The starting design is an antibody Fv modelled against LeuO, a probable HTH-type transcriptional regulator from Salmonella enterica. All structures and binding outcomes here are computational predictions, not experimental measurements.

Target sequence, possibly a single domain: MPEVKTEKPHLLDMGKPQLRMVDLNLLTVFDAVMQEQNITRAAHTLGMSQPAVSNAVARLKVMFNDELFVRYGRGIQPTARAFQLFGSVRQALQLGAK

Starting design: VH: EVQLEQSGAELMKPGASVKISCKATGYTITYFRMEWIKQRPGHSLEWIGEINPMFGKAYYNEKVKGKVTFTADASSNTAYMQLSSLTSEDSAVYYCARFTGPFAYWGQGTTLTVSS VL: DIELTQSPATLSVTPGDSVSLSCRASQSVDKYLHWYQQKSHESPRLLIKYASKLESGIPSRFSGSGSGTDFTLSINSVETEDFGVYFCQQDYADISTFGGGTKLDIK

Backbone model:
Amino acid sequence: MPEVKTEKPHLLDMGKPQLRMVDLNLLTVFDAVMQEQNITRAAHTLGMSQPAVSNAVARLKVMFNDELFVRYGRGIQPTARAFQLFGSVRQALQLGAK
Amino acid sequence: EVQLEQSGAELMKPGASVKISCKATGYTITYFRMEWIKQRPGHSLEWIGEINPMFGKAYYNEKVKGKVTFTADASSNTAYMQLSSLTSEDSAVYYCARFTGPFAYWGQGTTLTVSS
Amino acid sequence: DIELTQSPATLSVTPGDSVSLSCRASQSVDKYLHWYQQKSHESPRLLIKYASKLESGIPSRFSGSGSGTDFTLSINSVETEDFGVYFCQQDYADISTFGGGTKLDIK
């Protein structure tokens, strides 16, 4: 299924207007899903229901115009785009937490 | 082409610890979870857990009772499984496999024998 | 944990026979059920993914069917290279599990 051929996402590339309209709560979901790569585990970490996490992921897909995560049962595999966004999302969460 | 090469067979005494390696070639381990599977002689396959190598975040089957620890080293493109306080019940072939949904890529297996 | 029950435990057949192997899940796993072949002293080899999709490089005499709780692996006209043990695996639940295996033997 997904085989990642290009491994090095462009760090710090946060294409416009992708992050200036994003709710910090959605970025928290993105971060948890990147870390867990499993919807059930991410939901537990966030204190959210599985449907709520899935809905947040759907909104992130629309915002970034990318699948971000390909589902395999309860497991997931991040896309190359998701890895590219990860550093910038983490940085945004650190600034927003102030 | 994706390949997973595991460290060689181990003969260990009860109470010892052992570390099994799984070196990946053909891809970068940080982008895919690594699965670990146990097979005792005459038994089926048992999923023992996985690691997300990018974050060092591991998830274990409850049945392993703190028996195993997963780590990964991005610079060597290698995942590791450490087993502690070995008993004869730890004697098995251990496999690593790359998560891609189903397990399409398996290591060749590492035979661990624990005997007094 | 979702339990997978494979039957029969052993099948003895002559090359050229057609066979079906059963895997039953204790609760629905949707289509997240995969089939593997393991020959003596080898690692498992993926045959069928998502209940019915043939893995690249696997002979077309292998096929899979089912969804939910009841799944079947079929081999049309068994060849000598097909003897070994077959396992089903679910990855629907957070803890993945395997069936007990079906051994395919020469009669």
């Amino acid at each position: 299924m997904p085989e990642v051929k290009t491994e090095k996402p462009h760090l710090l590339d946060m294409g416009k207007p992708q992050l200036r309209m994003v709710d910090l709560n959605l970025l928290t979901v993105f971060d948890a899903v990147m870390q867990e790569q499993n919807i059930t585990r991410a939901a537990h970490t966030l204190g959210m229901s599985q449907p709520a996490v899935s809905n947040a992921v759907a909104r992130l897909k629309v915002m970034f115009n990318d699948e971000l995560f390909v589902r395999y049962g309860r497991g997931i595999q991040p896309t190359a785009r998701a890895f590219q966004l990860f550093g910038s999302v983490r940085q945004a969460l650190q600034l927003g937490a102030k | 082409e994706v390949q997973l090469e595991q460290s060689g067979a181990e003969l260990m005494k009860p109470g010892a610890s052992v570390k099994i390696s799984c070196k990946a070639t053909g891809y970068t381990i940080t982008y895919f979870r690594m699965e670990w599977i146990k097979q005792r002689p005459g038994h089926s396959l048992e999923w023992i857990g996985e690691i997300n190598p990018m974050f060092g975040k591991a998830y274990y089957n409850e049945k392993v009772k703190g028996k195993v620890t997963f780590t990964a080293d991005a610079s060597s493109n290698t995942a590791y499984m450490q087993l502690s306080s070995l008993t004869s019940e730890d004697s098995a072939v251990y496999y690593c496999a790359r998560f891609t949904g189903p397990f399409a890529y398996w290591g060749q297996g590492t035979t661990l024998t624990v005997s007094s | 944990d979702i339990e997978l029950t494979q039957s029969p435990a052993t099948l003895s057949v002559t090359p050229g026979d057609s066979v079906s192997l059963s895997c039953r899940a204790s609760q629905s796993v949707d289509k997240y059920l995969h089939w593997y072949q393991q020959k003596s002293h080898e690692s498992p080899r993926l045959l069928i993914k998502y209940a019915s999709k043939l893995e690249s490089g696997i002979p077309s005499r292998f096929s899979g069917s089912g969804s939910g709780t009841d799944f079947t692996l079929s081999i049309n006209s068994v060849e000598t290279e097909d003897f070994g043990v077959y396992f089903c695996q679910q990855d629907y639940a957070d803890i993945s599990t395997f069936g007990g295996g079906t051994k395919l033997d020469i009669k």

Binder residues are marked HC (heavy chain) or LC (light chain), and unmarked residues are the target's. Numbering runs sequentially along each chain, not by an antibody scheme.

In CDR-H1, HC Y31 lies on F83, and HC R33 hydrogen-bonds to the Q37 backbone. In CDR-H2, HC M54 touches F83, HC F55 covers the helical residues M34, Q35 and F86, and HC K57 pairs with E36. HC E50 and LC D94 form salt bridges with R41, while HC F99, LC Y32 and LC Y50 gather around the loop residue Y72. Each round makes swaps in the template, the best design so far, and is judged against it.

What does HC E50F do in round 1?

Result: The swap is expected to reduce affinity. This CDR-H2 glutamate forms a salt bridge with R41, whereas phenylalanine only grazes the arginine. Losing a partner for that positive charge is the likely cost, and the template stays.

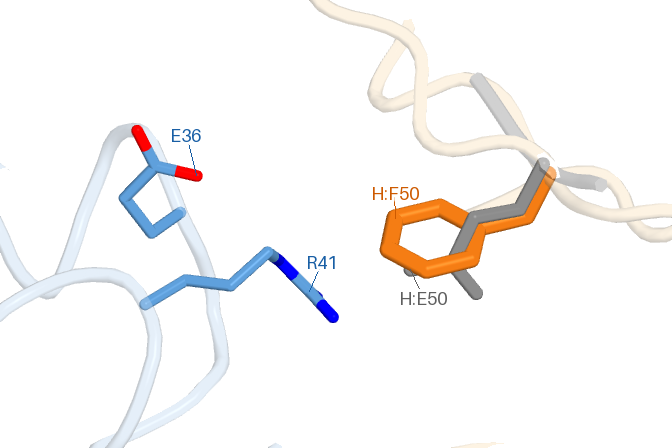
HC E50F near E36 and R41, with the old side chain gray, the new one orange and target residues blue. Here and below, any dashes link polar atoms that lie close in one sampled model; a bond that most other predictions lack is treated as absent in the text.

How do HC R33L, HC Y105K and LC Y32L fare in round 2?

Result: Predicted affinity is far lower, and the variant cannot be placed reliably on the target. In the template, HC R33 bonds to the Q37 backbone, HC Y105 bonds to E3, and LC Y32 rests on Y72 and G73. Leucine can supply neither a side-chain hydrogen bond nor a flat ring, though no one swap can be blamed.

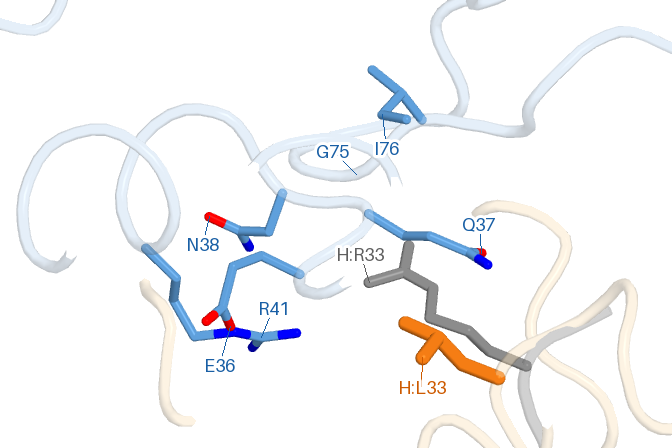
HC R33L beside Q37, N38 and R41.

What happens in round 3, with HC T100F, HC G101Y, LC Y32R and LC D91Q?

Result: The calculation strongly disfavors the set and finds no dependable binding mode. HC T100 and HC G101 in CDR-H3 only brush Y72, so large rings may crowd that loop. The LC swaps also add an arginine and remove an acid near a loop that carries R74, which could cause repulsion.

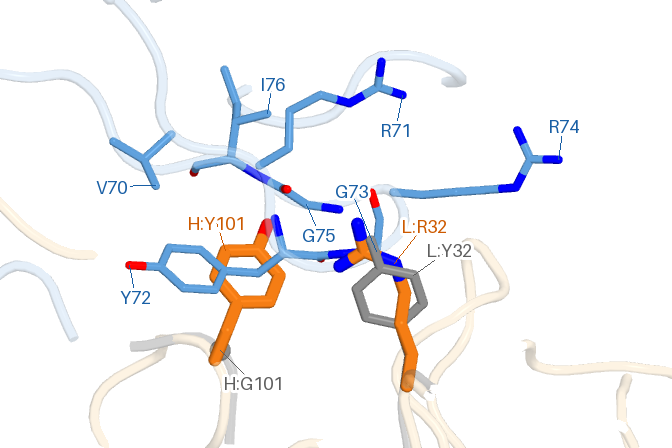
HC G101Y and LC Y32R laid onto the earlier design's pose, near R71, Y72, G73 and R74.

Round 4 combines HC F32Y, HC R33K and HC T100G: what follows?

Result: The trio is predicted to boost binding and becomes the template. HC Y32 keeps its predecessor's contact with Q77 but leaves V4. HC K33 preserves the bond to the Q37 backbone and is still near the like-charged R41. HC G100 skims Y72 as threonine did, while HC F99 newly reaches I76. CDR-H3 may settle more comfortably, but the credit belongs to the group.

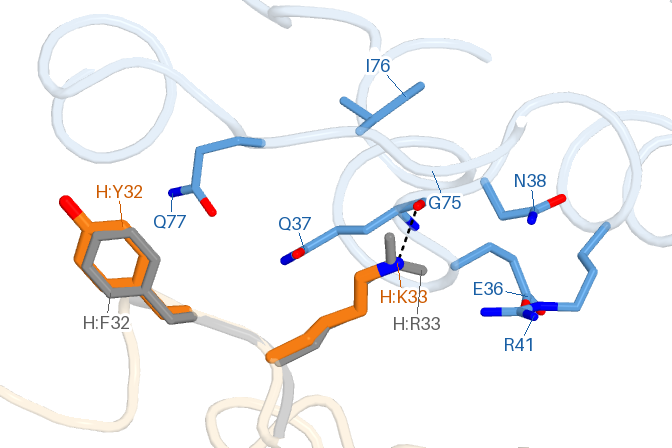
HC R33K and HC F32Y with Q37, R41, I76 and Q77.

Where do HC Y32Q, HC F55T, HC Y59D and HC G100V leave the design in round 5?

Result: It ranks far lower, and its position on the target is uncertain. The swaps remove the rings lying against Q77 (HC Y32), against M34, Q35 and F86 (HC F55), and against R41 (HC Y59), while adding bulk near Y72. Giving up so much packing at once may be the problem.

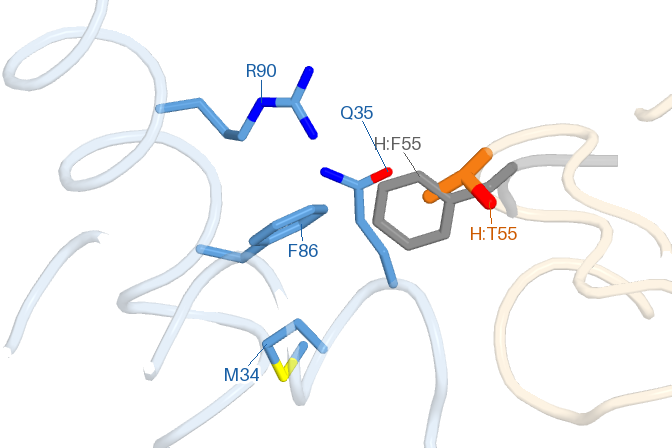
HC F55T facing M34, Q35, F86 and R90.

What comes of HC F99Y in round 6?

Result: Predicted affinity is about the same, so the template stands. Tyrosine keeps the CDR-H3 ring against Y72 and G75, trades I76 for R74, and hydrogen-bonds to the G75 backbone. LC Y50 gains a bond to the Y72 backbone, and LC D91 a salt bridge with R74. These gains may only repay the cost of stripping water from polar groups.

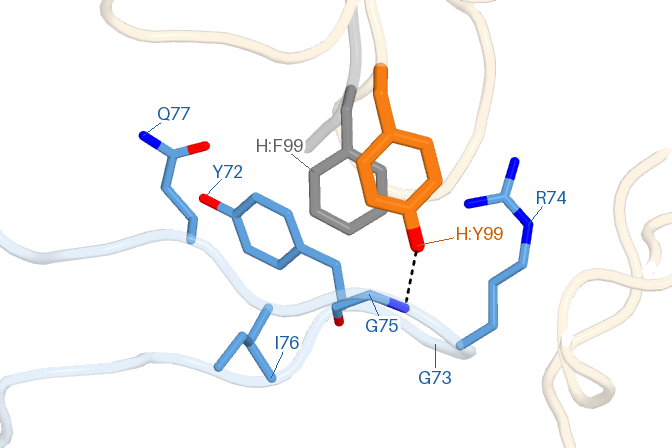
HC F99Y along Y72, R74, G75 and I76.

And HC A104D, in round 7?

Result: It is predicted to diminish binding sharply. Neither residue makes steady contact with the target, and HC F99 loses its touch on I76, which hardly explains so large a drop. A charge at the base of CDR-H3 may disturb the loop's shape or the pairing of the chains.

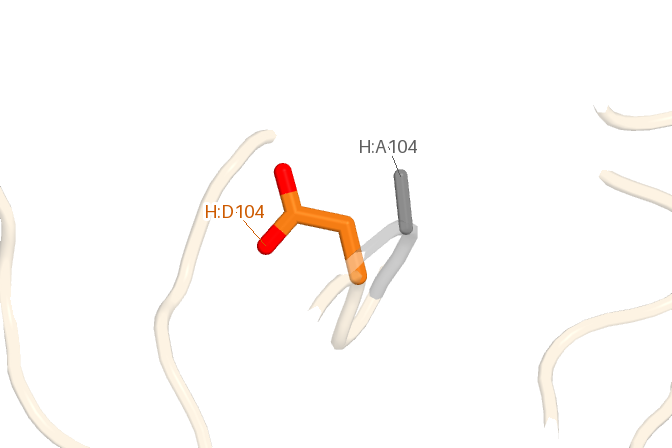
HC A104D, with no target residue close enough to draw.

How does round 8 turn out, with HC Y59E, HC F99V, LC Y50L and LC D91N?

Result: The variant ranks much lower and has no trustworthy pose. HC Y59 had lain against R41 and HC F99 against Y72, G75 and I76, while LC Y50 and LC D91 lightly touched the Y72 loop. Valine probably cannot fill the ring's place, although the other swaps may contribute.

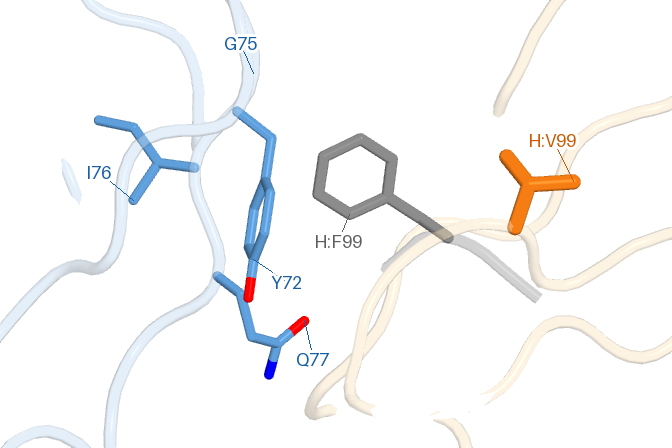
HC F99V laid onto the earlier design's pose, beside Y72, G75 and I76.

What is the effect of HC Y31I, HC N52L, HC G101L and LC D94E in round 9?

Result: Together they are expected to reduce affinity. HC I31 retains the backbone bond to Q77 and the F83 contact, and HC L101 packs against Y72. However, HC L52 rests on E36 and Q37 without asparagine's bonds to the M34 and Q35 backbone. LC E94, longer than aspartate, gives up N38 and only grazes T40 and R74. The added packing apparently fails to make up for the lost hydrogen bonds.

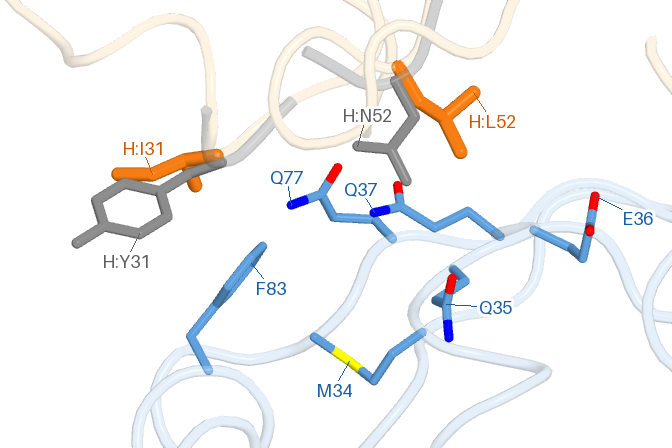
HC N52L and HC Y31I with M34, Q35, E36, Q37, Q77 and F83.

What about LC S96V in round 10?

Result: The ranking is essentially unchanged, and the swap is not adopted. This CDR-L3 serine has no steady contact, whereas valine leans on R74, and HC F55 now reaches R90. A small nonpolar group seems acceptable beside the arginine without adding much.

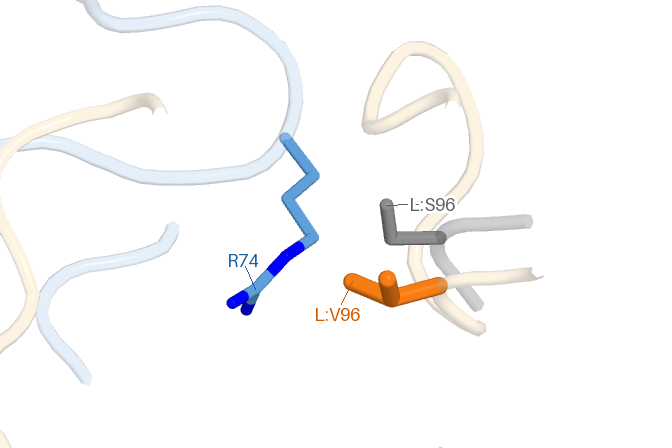
LC S96V next to R74.

Round 11 makes the swap LC I95P: how does it compare?

Result: Predicted affinity is higher, and this becomes the template. Neither isoleucine nor proline steadily touches the target, but the neighboring LC D91 and LC D94 both gain salt bridges with R74. Proline restricts the backbone, so it may hold CDR-L3 with its acids facing that arginine. The gain comes despite lost packing of HC K57 on E36 and HC F99 on I76.

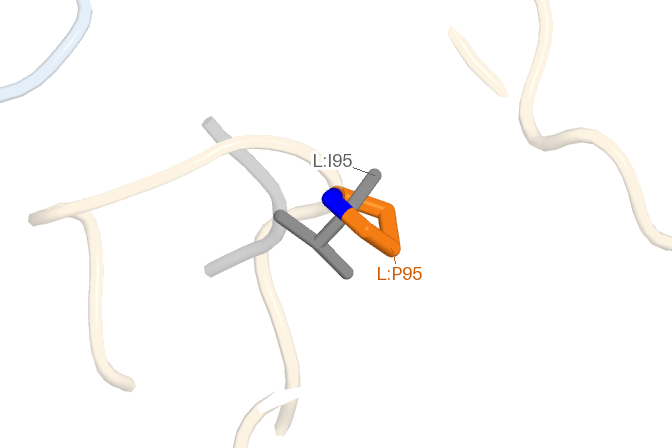
LC I95P, with no target residue near enough to show.

What does round 12 show for LC Y92N?

Result: The calculation has no clear preference, so the template is retained. Tyrosine and asparagine both just brush G73 and R74, suggesting that this CDR-L3 ring contributes little.

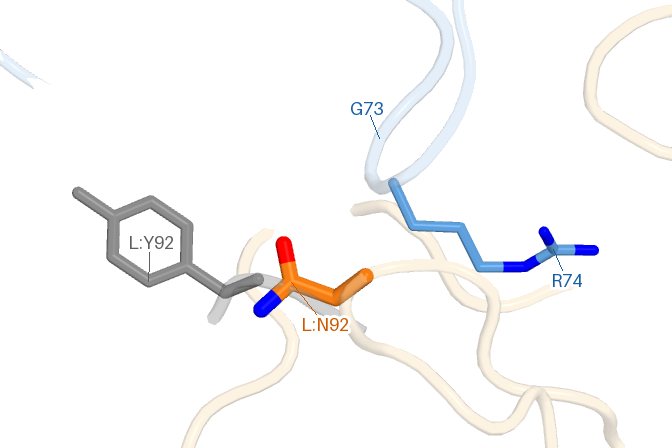
LC Y92N near G73 and R74.

How do HC Y31A, HC F99S, LC Y50G and LC D94P perform in round 13?

Result: They are expected to reduce affinity greatly, and no credible complex emerges. The swaps strip away the rings that meet F83 (HC Y31) and Y72 (HC F99 and LC Y50), along with the LC D94 carboxylate that engages N38, R41 and R74. The small replacements probably leave gaps and unpaired charges.

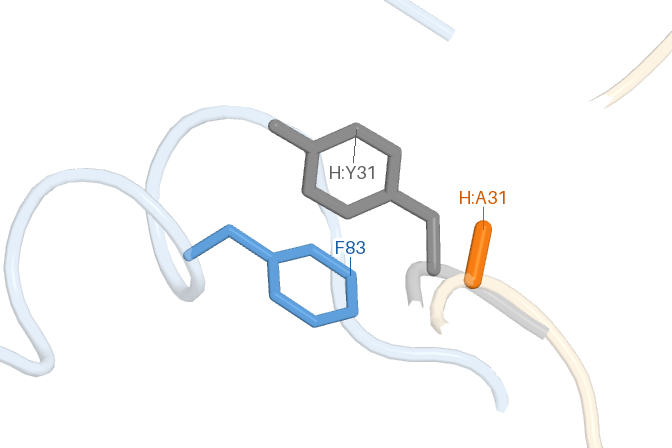
HC Y31A opposite F83.

What follows from HC Y31V, HC Y32F and HC N52Y in round 14?

Result: The combination is heavily disfavored by the calculation. HC V31 keeps the backbone bond to Q77 but no longer packs on F83, while HC F32 stays against Q77. HC Y52 lies on Q35 and Q37 and bonds to Q37, abandoning the M34 and Q35 backbone bonds. HC K33 and HC Y59 gain bonds to E36, yet these apparently do not compensate. As in round 9, a larger side chain at HC 52 accompanies a loss.

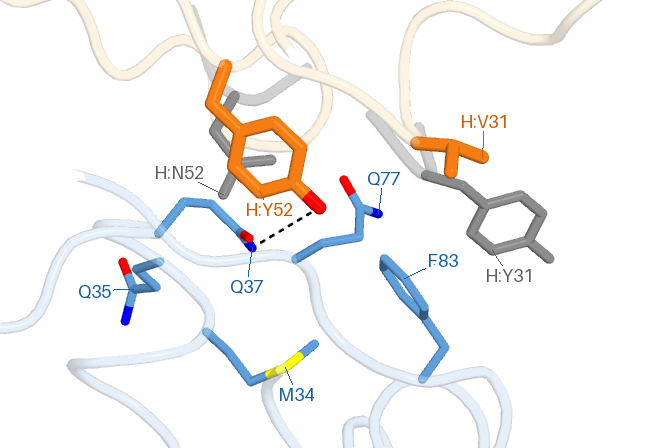
HC N52Y and HC Y31V with M34, Q35, Q37, Q77 and F83.

Where does round 15 land, with HC F99T, LC Y92L and LC S96W?

Result: Predicted affinity is much lower, and the pose is unresolved. Threonine removes the HC ring from Y72 and G75. LC S96 packs against R74 in this template, so tryptophan may crowd the arginine. LC Y92, which only skims the loop, seems a less likely cause.

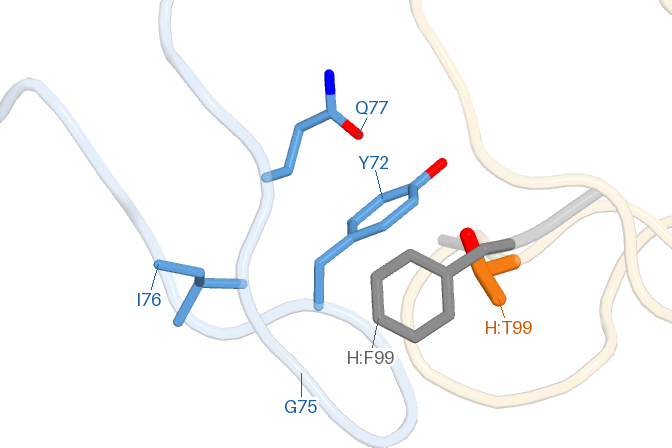
HC F99T beside Y72, G75 and I76.

What do HC F55S, HC F99Y, LC Y92N and LC S96V yield in round 16?

Result: The set is expected to enhance affinity and becomes the template. HC S55 gives up phenylalanine's contacts with M34, F86 and R90 but hydrogen-bonds to the Q35 backbone, while HC M54 extends to M34 and HC K57 packs on E36 again. HC Y99 bonds to the G75 backbone and LC Y50 to that of Y72. LC V96 rests on R74, and LC N92 remains peripheral.

HC F99Y, LC Y92N and LC S96V each made little difference alone, and HC F55S is never tested alone. The gain could therefore come from the serine or from the combination.

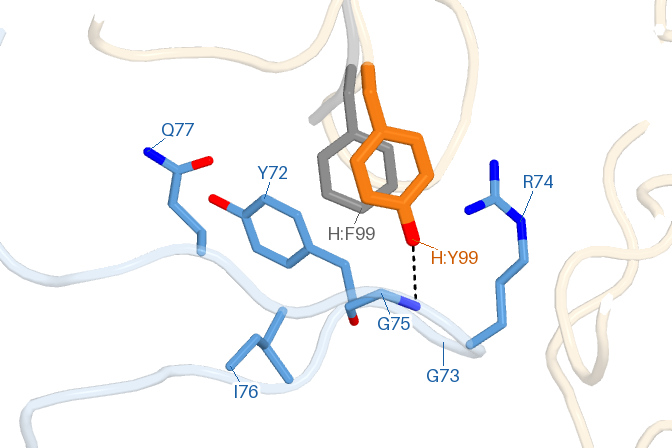
HC F99Y with Y72, R74, G75 and Q77.

How does the design respond to HC T28I, HC Y31F, HC E50D and HC Y59V in round 17?

Result: It ranks lower, for reasons the contacts do not reveal. HC 28 stays clear of the target, HC F31 retains Q77 and F83, HC D50 still pairs with R41 and R74, and HC V59 still touches R41. The shorter acid and smaller valine may make the same contacts less well.

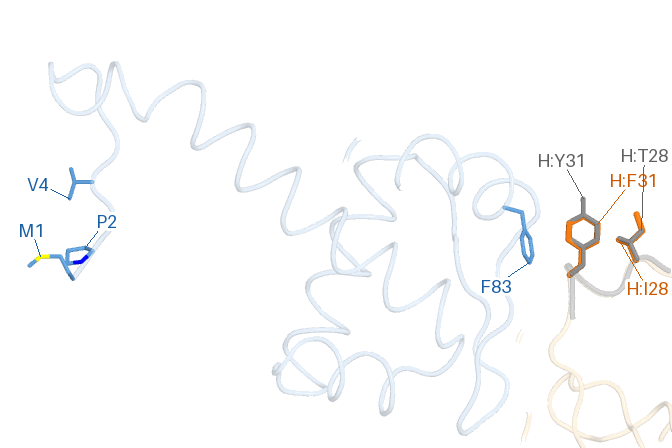
HC Y31F and HC T28I near M1, P2, V4 and F83.

What do HC M54F, HC Y59E and LC D94Q bring in round 18?

Result: They are predicted to diminish binding severely, leaving no reliable pose. Flexible HC M54 fits among M34, F83 and F86, where a rigid ring may not. Glutamate removes the HC Y59 ring from R41, and glutamine cannot reproduce the salt bridges of LC D94 with R41 and R74.

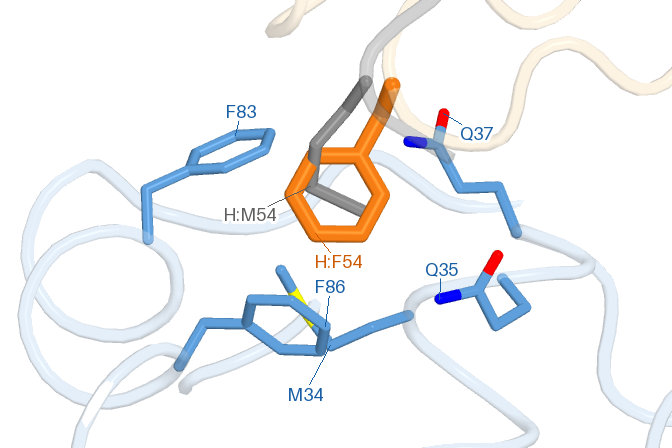
HC M54F among M34, Q35, F83 and F86.

The best design overall comes from round 16. It carries HC F32Y, HC R33K, HC F55S, HC F99Y and HC T100G, with LC Y92N, LC I95P and LC S96V. It ranks far higher than the start, and its interface is predicted with confidence.

Final design: VH: EVQLEQSGAELMKPGASVKISCKATGYTITYYKMEWIKQRPGHSLEWIGEINPMSGKAYYNEKVKGKVTFTADASSNTAYMQLSSLTSEDSAVYYCARYGGPFAYWGQGTTLTVSS VL: DIELTQSPATLSVTPGDSVSLSCRASQSVDKYLHWYQQKSHESPRLLIKYASKLESGIPSRFSGSGSGTDFTLSINSVETEDFGVYFCQQDNADPVTFGGGTKLDIK

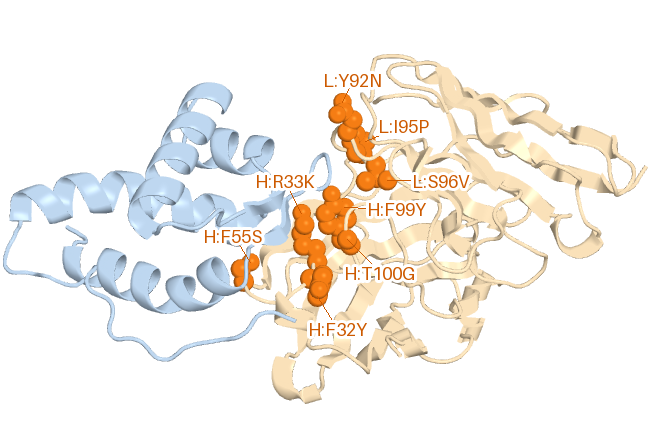
The whole final complex, with the target pale blue, the binder pale orange and side chains that differ from the start as orange spheres.

What does this target want from a binder?

The predictions favor acids around R41 and R74. HC E50 and LC D94 reach both, HC E35 and LC D91 add to R74, and proline at LC 95 appears to help arrange the light-chain acids. Acids are not welcome everywhere: every variant with one at HC 59, where tyrosine lies against R41, ranks far lower.

Around Y72, the calculation prefers aromatic residues at HC 99, LC 32 and LC 50, with glycines at HC 100 and HC 101. Along M34 to Q37, it favors backbone hydrogen bonds from HC K33, HC N52 and HC S55, plus a salt bridge from HC K57 to E36. HC Y31 and HC M54 cover the nonpolar patch at F83, and HC Y32 rests on Q77.

The clearest things to avoid, each tested alone, are phenylalanine at HC 50 and aspartate at HC 104. Small residues at HC 99, larger ones at HC 52 and replacements for LC D94 are also disfavored, though only ever in combination with other swaps.